Q: What surface of the target does the binder cover?

A: A mostly helical face of a Bacillales transposase, rich in acidic side chains, with a small hydrophobic patch. All structures and binding effects here are computed, not measured.

Q: The target sequence is: ISDAHSGLIKSIKSQFIDSSWQRCTFHFLKNIVEKFPKKNSKEARMLLKSIFQAPTYRHAVQLKDEFIAQYESNPKYVEAIKILDEGFEDASQFYRFPA

The starting nanobody is: QVQLVESGGGLVQAGGSLRLSCAVSGRTSSPNAVGWFRQAPGKEREFVAGISRRDGSTYVADSAKGRFTISRDNAKNSVYLQMDSLKPEDTALYYCAAGYFYRDSFIYREERYGYWGQGTQVTVSS

Modelled complex:
């Protein structure tokens, strides 16, 4: 009986945590995009969005590395890359929780 | 994409030396960090050594300090792990990894590396 109560409480907390990751990821991406150049950033926006559409954490890390490799020599992206690099671990925490 | 190819593994007697190589190819920009990790049978993969492109700083795990040296050759786009005074406990599959991160504290953390080689076996006999 107490095991059934514990399982229900754990399930509710898990669902709440999943919702929080969606909001954190959206906010994180928004903060990065705010540092993109005002013109000619469509490709960068598409690549950035693809990072968290990756099916696994390892693929997300690889896409994040591709973003940095592609844009690191462009001074207009220096601040965006800093935010991405520093916050990626926190923003990708949802991959640690199985479906 | 970035590709990593390890070489230089093999069988060696305790007290001997090996030099591992990691050739990095694919993109024109060099990775910000290259690290060596190893995994012995039944054990978790562990950090061995790493080098930062930004300032050339090197990092060596405590178990390997004084025995292993990491270096790079920018002309060949390669990173080397010189392993001296080898012990049987150094027997493992050694992996080269590359990452595009700027904080040196990430060099120890295998999950921050986006690109990995297939590994090269090092076996140290007693």
């Amino acid at each position: 009986i107490s095991d059934a109560h514990s399982g229900l409480i754990k399930s509710i907390k898990s669902q709440f945590i999943d919702s929080s990751w969606q909001r954190c990821t959206f906010h994180f991406l928004k903060n990065i995009v705010e540092k993109f150049p005002k013109k000619n950033s469509k490709e960068a926006r598409m690549l950035l969005k693809s990072i968290f559409q990756a099916p696994t954490y390892r693929h997300a890390v690889q896409l994040k590395d591709e973003f940095i490799a592609q844009y690191e020599s462009n001074p207009k992206y220096v601040e965006a890359i800093k935010i991405l690099d520093e916050g990626f671990e926190d923003a990708s925490q949802f991959y640690r929780f199985p479906a | 994409q970035v590709q990593l190819v390890e070489s230089g593994g093999g069988l060696v007697q305790a007290g001997g030396s090996l030099r591992l190589s990691c050739a990095v190819s694919g993109r024109t920009s060099s990775p910000n960090a290259v690290g060596w990790f190893r995994q012995a049978p039944g054990k978790e993969r562990e950090f061995v050594a790493g080098i930062s492109r930004r300032d050339g700083s090197t990092y060596v795990a405590d178990s390997a300090k004084g025995r292993f040296t990491i270096s790079r050759d920018n002309a060949k786009n390669s990173v080397y792990l010189q392993m001296d005074s080898l012990k049987p406990e150094d027997t493992a599959l050694y992996y080269c990894a590359a990452g595009y991160f700027y904080r040196d504290s990430f060099i120890y953390r295998e999950e921050r590396y986006g690109y990995w080689g297939q590994g090269t076996q090092v076996t140290v006999s007693s």

Numbering runs sequentially along each chain. True or false: changing binder Gly99 to Asp and Phe106 to Ser raises predicted affinity.

A: False; predicted affinity falls sharply. In the parent sequence, the best design so far, these CDR3 residues only graze target Asp65 and Asp85, respectively. The variant has no reliable binding pose, perhaps because the new Asp repels Asp65.

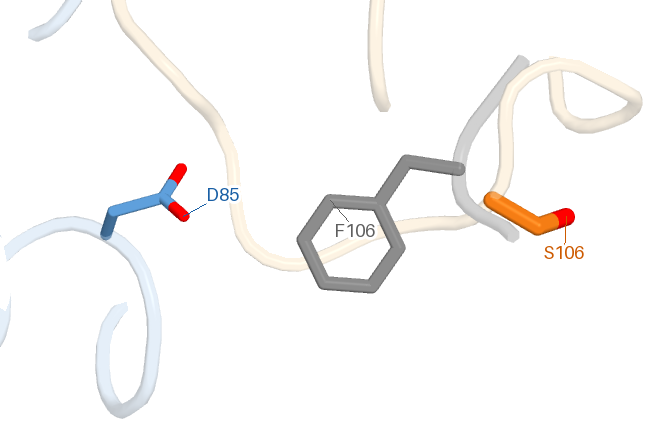
Binder Phe106 to Ser near target Asp85, with the old side chain gray, the new one orange and target residues blue. These views use one predicted model apiece and draw its polar contacts as dashes; the text goes by what most predictions agree on, which may be fewer bonds.

Q: Do Tyr100 to Lys and Phe101 to Lys make a stronger predicted partner?

A: No, a much weaker one is expected. Binder Tyr100 lies against target Asp65, Ile68 and Ala69, with a backbone hydrogen bond to Asp65, while Phe101 brushes Asp85. No dependable complex emerges, suggesting that positive charge cannot replace aromatic packing here.

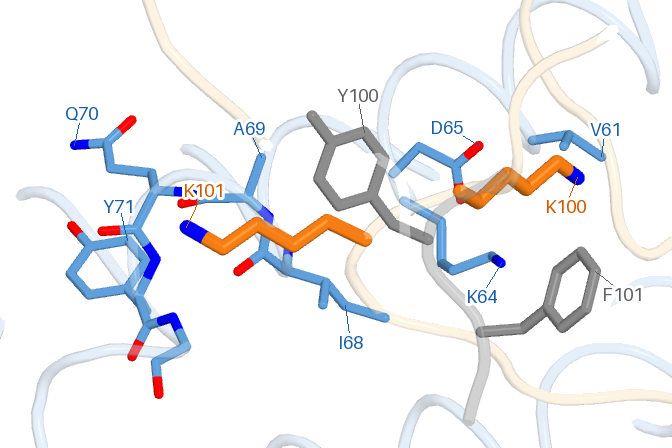
Tyr100 to Lys and Phe101 to Lys, with target Asp65, Ile68 and Ala69.

Q: What is the expected outcome of Arg109 to Gly with Arg112 to Phe?

A: Binding is predicted to be severely impaired. Both binder arginines form salt bridges with target Glu89, and Arg112 also hydrogen-bonds to the backbone of Asp85. Neither replacement is charged, which may explain why the variant cannot be placed reliably.

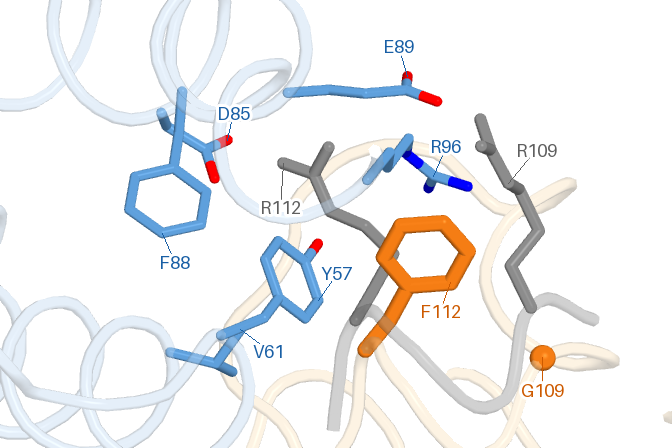
Arg109 to Gly and Arg112 to Phe, with target Tyr57, Asp85 and Glu89.

Q: Tighter or looser after Tyr100 to Leu and Gly114 to Thr?

A: Much looser, by prediction, with no trustworthy pose. Leucine offers less packing surface than the ring, and threonine may crowd the backbone hydrogen bond between binder Gly114 and target Asp65. Either could be responsible.

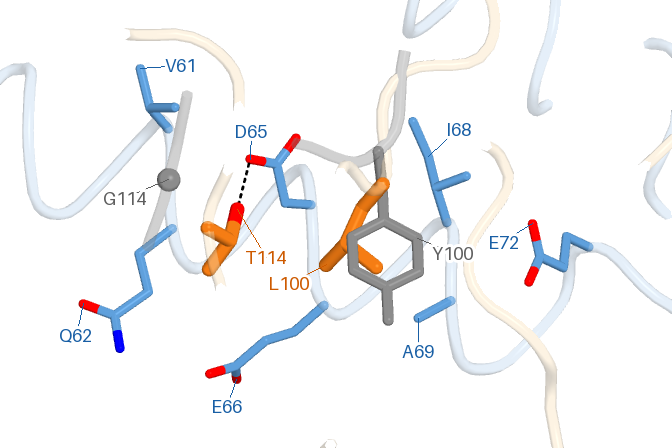
Tyr100 to Leu and Gly114 to Thr, with target Gln62, Asp65 and Ile68.

Q: Asn32 to Tyr with Arg109 to Pro: gain, loss or wash?

A: A predicted loss. Binder Asn32, in CDR1, hydrogen-bonds to target Glu72, and tyrosine may be too bulky to do likewise. Proline cannot keep the bridge to Glu89 and could distort CDR3. The variant's own contacts are uncertain.

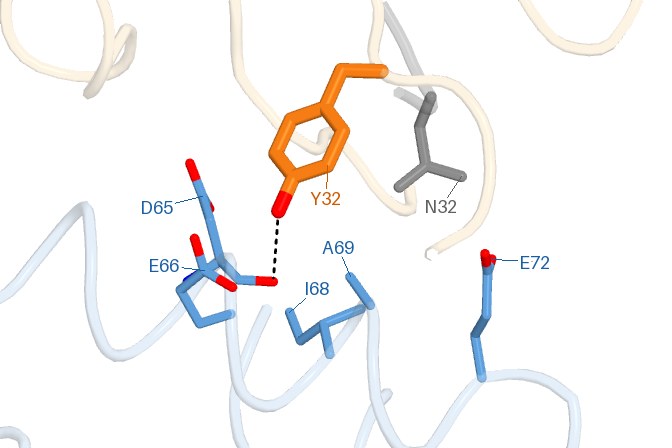
Asn32 to Tyr, with target Ile68, Ala69 and Glu72.

Q: Could Arg53 to Lys with Tyr100 to Phe boost binding?

A: No, predicted binding stays about level. Binder position 53, in CDR2, loses its salt bridge to target Glu72, and binder Tyr102 loses its packing against Ile68. Phe100 still covers target Asp65, Ile68 and Ala69 and reaches Glu72, so the ring seems to matter more than its hydroxyl. Neither change is kept.

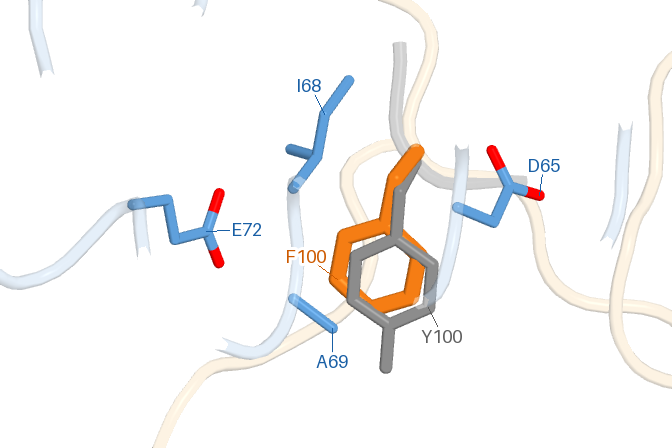
Tyr100 to Phe, with target Asp65, Ile68, Ala69 and Glu72.

Q: True or false: Ala98 to Glu with Tyr102 to Phe raises predicted affinity.

A: False; computed affinity hardly moves. Binder residue 98 skims target Asp65 either way. Phe102 keeps the packing against target Ile68 and Ile81, trading a hydrogen bond to Glu72 for packing and a backbone hydrogen bond with Asp85. Binder Gly114 loses its bond to Asp65. These shifts may cancel, and the parent sequence stays.

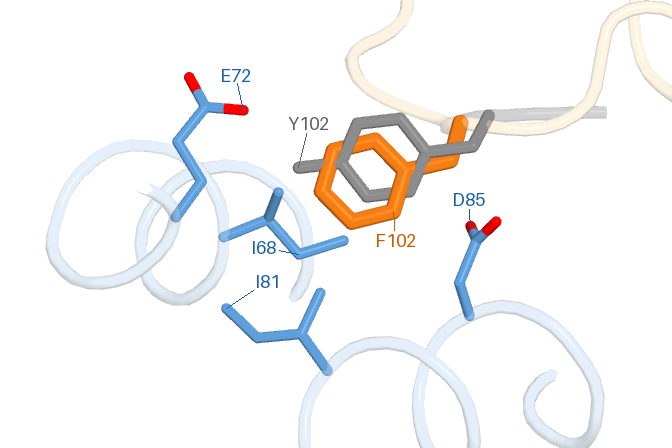
Tyr102 to Phe, with target Ile68, Glu72, Ile81 and Asp85.

Q: Do Ser30 to Leu and Gly99 to Thr give the target a stronger partner?

A: No, a far weaker one is predicted, without a credible pose. Binder Ser30, in CDR1, lightly touches target Glu72, as Gly99 does Asp65. Threonine is neutral, so lack of room at 99 could explain both setbacks there, though neither variant isolates it.

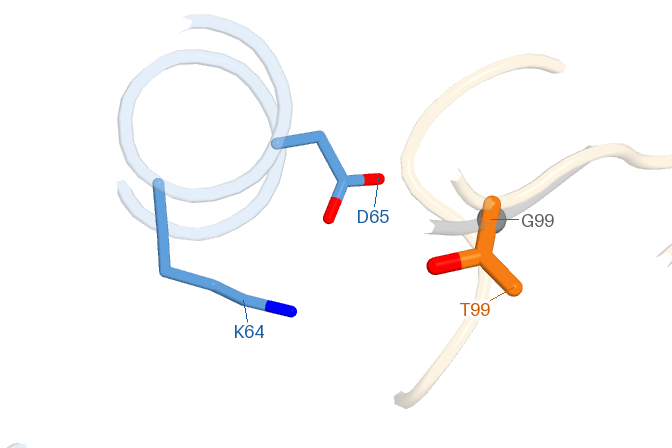
Gly99 to Thr, with target Lys64 and Asp65.

Q: What is expected from Arg54 to Lys with Phe106 to Ser?

A: Greatly improved predicted binding, making this the parent sequence. In binder CDR2, Arg54 has no lasting contact, whereas Lys54 forms a salt bridge with target Glu72. Ser106 gives up a marginal contact with Asp85. Binder Tyr100 gains packing and a hydrogen bond with Glu72, while Gly114 loses its bond to Asp65. Better engagement of Glu72 is a plausible cause, but neither change earns the credit alone.

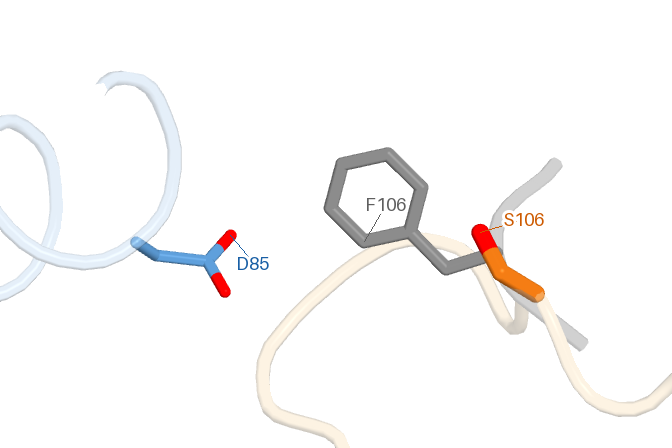
Phe106 to Ser, with target Asp85.

Q: Tighter or looser after Ser30 to Lys and Lys54 to Asn?

A: Far looser, as modelled. Binder Ser30 now grazes target Glu66 and Ala69, and Lys54 pairs with Glu72. Neither replacement holds a steady contact, and the missing salt bridge seems the likelier cost.

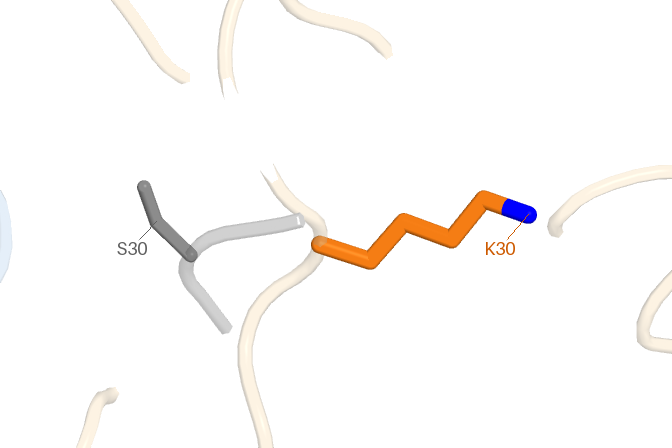
Ser30 to Lys, with no target residue close enough to draw.

Q: Ser30 to Leu with Arg103 to Tyr: gain, loss or wash?

A: A large predicted loss, leaving the pose unresolved. In this parent sequence, binder Arg103 in CDR3 forms a salt bridge with target Asp85, which neutral tyrosine cannot replace. Leu30 appears in an earlier losing variant too, so it may contribute.

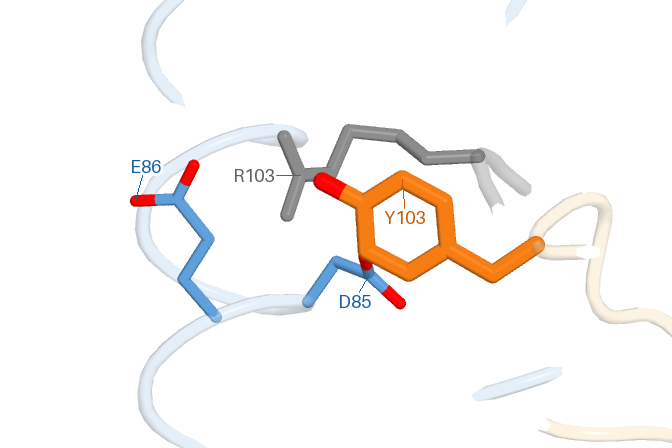
Arg103 to Tyr, with target Asp85 and Glu86.

Q: Could Ser30 to Leu with Tyr100 to Asp boost binding?

A: No, predicted binding drops steeply, and no convincing complex forms. Aspartate removes the binder's ring from target Ile68 and Ala69 and would put negative charge near Asp65 and Glu72. That looks unfavorable, although Leu30 again clouds the attribution.

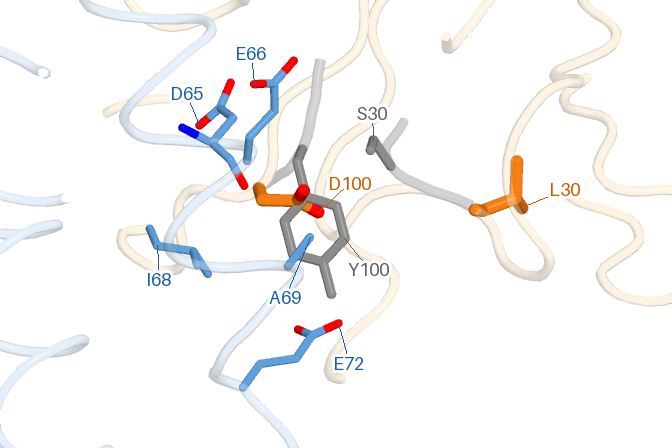
Ser30 to Leu and Tyr100 to Asp, with target Asp65, Ile68, Ala69 and Glu72.

Q: True or false: Arg103 to His with Gly114 to Leu raises predicted affinity.

A: False; computed affinity is much lower and the pose is doubtful. Mostly uncharged histidine is a poor substitute in the bridge to target Asp85. Binder Gly114 now makes a backbone hydrogen bond with target Gln62, a close approach that leucine may obstruct.

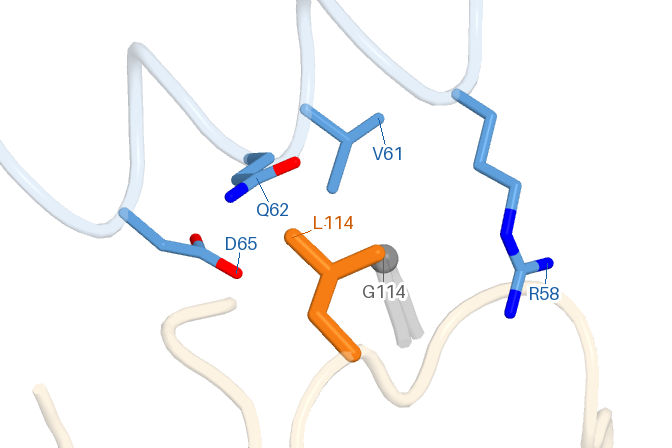
Gly114 to Leu, with target Arg58, Val61, Gln62 and Asp65.

Q: Do Ser30 to Arg and Ser52 to Ala make a stronger partner?

A: No, a roughly equivalent one is predicted, so neither is kept. Binder Arg30 loses serine's faint contacts with target Glu66 and Ala69, and residue 52 in CDR2 has no persistent contact before or after. Both seem peripheral.

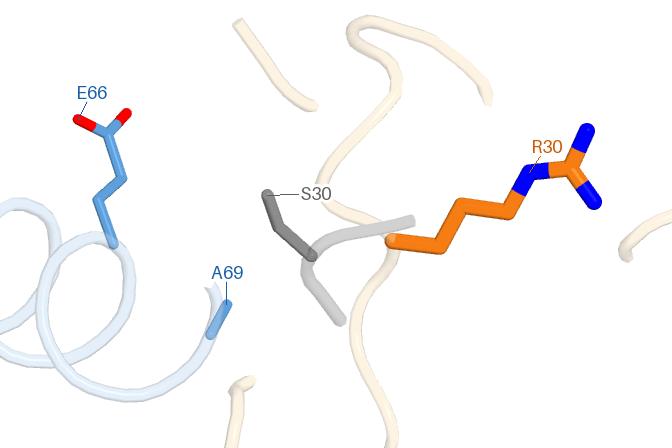
Ser30 to Arg, with target Glu66 and Ala69.

Q: What is the expected outcome of Ser30 to Arg with Tyr102 to Phe?

A: Improved predicted binding, and both changes join the parent sequence. Arg30 holds no steady contact. Phe102 keeps tyrosine's packing against target Ile68, Ile81 and Asp85 and adds Lys82, while binder Arg112 gains a hydrogen bond to the Asp85 backbone. The less polar ring may sit better on this patch, but each change also appears in a level variant, so context seems important.

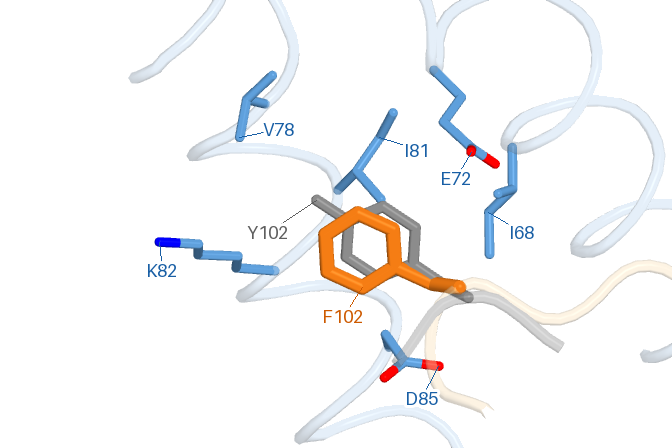
Tyr102 to Phe, with target Ile68, Ile81, Lys82 and Asp85.

Q: Tighter or looser after Tyr100 to Phe and Gly114 to Ala?

A: Much looser in the prediction, with no settled pose. Phe100 is tolerated in an earlier variant, so suspicion falls on Ala114. Even a methyl group might disturb the binder's backbone bond with target Gln62.

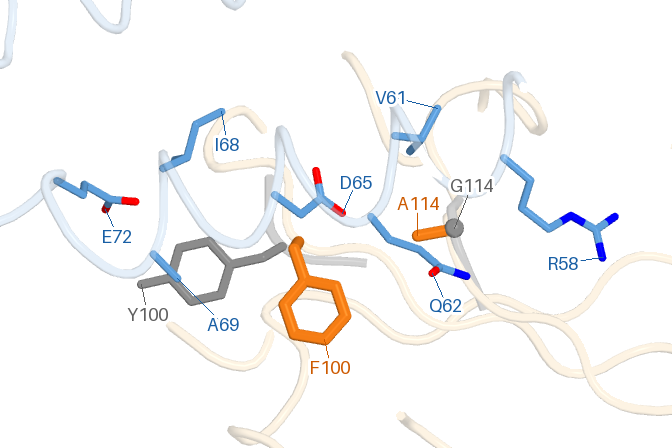
Tyr100 to Phe and Gly114 to Ala, with target Gln62, Asp65 and Ile68.

Q: Arg109 to Lys with Tyr115 to Arg: gain, loss or wash?

A: A heavy predicted loss. Lysine keeps the charge but may miss arginine's geometry at target Glu89, while Arg115 removes a binder ring resting against target Gln62. Without a reliable pose, the contacts cannot separate these explanations.

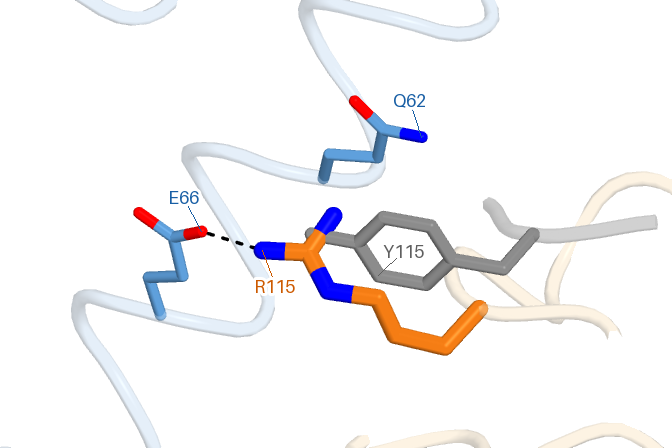
Tyr115 to Arg, with target Gln62 and Glu66.

Q: Which design is best overall?

A: The one carrying Ser30 to Arg, Arg54 to Lys, Tyr102 to Phe and Phe106 to Ser. It is predicted to bind far better than the start, with moderate confidence in its interface.

Its sequence is: QVQLVESGGGLVQAGGSLRLSCAVSGRTSRPNAVGWFRQAPGKEREFVAGISRKDGSTYVADSAKGRFTISRDNAKNSVYLQMDSLKPEDTALYYCAAGYFFRDSSIYREERYGYWGQGTQVTVSS

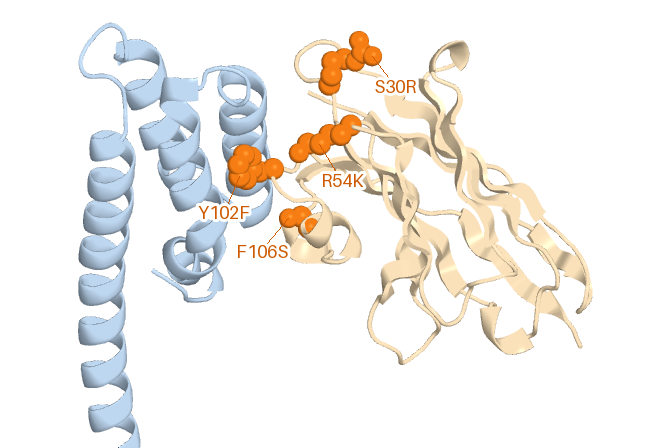
The final complex, with the target pale blue, the binder pale orange and side chains differing from the start as orange spheres.

Q: What does this target want from a binder?

A: The predictions favor aromatic packing flanked by well-placed positive charges. Binder Tyr100 and Phe102 cover the patch around target Ile68, Ala69 and Ile81, while binder Tyr115 and Trp116 rest against Gln62 and Arg58. Binder Lys54 pairs with target Glu72, Arg103 with Asp85, Arg109 with Glu89, and Arg112 with both Asp85 and Glu89.

They disfavor variants that replace those charged residues, remove the ring at 100 or 115, or add side chains at Gly99 or Gly114. Since the changes come in pairs, each preference remains an inference.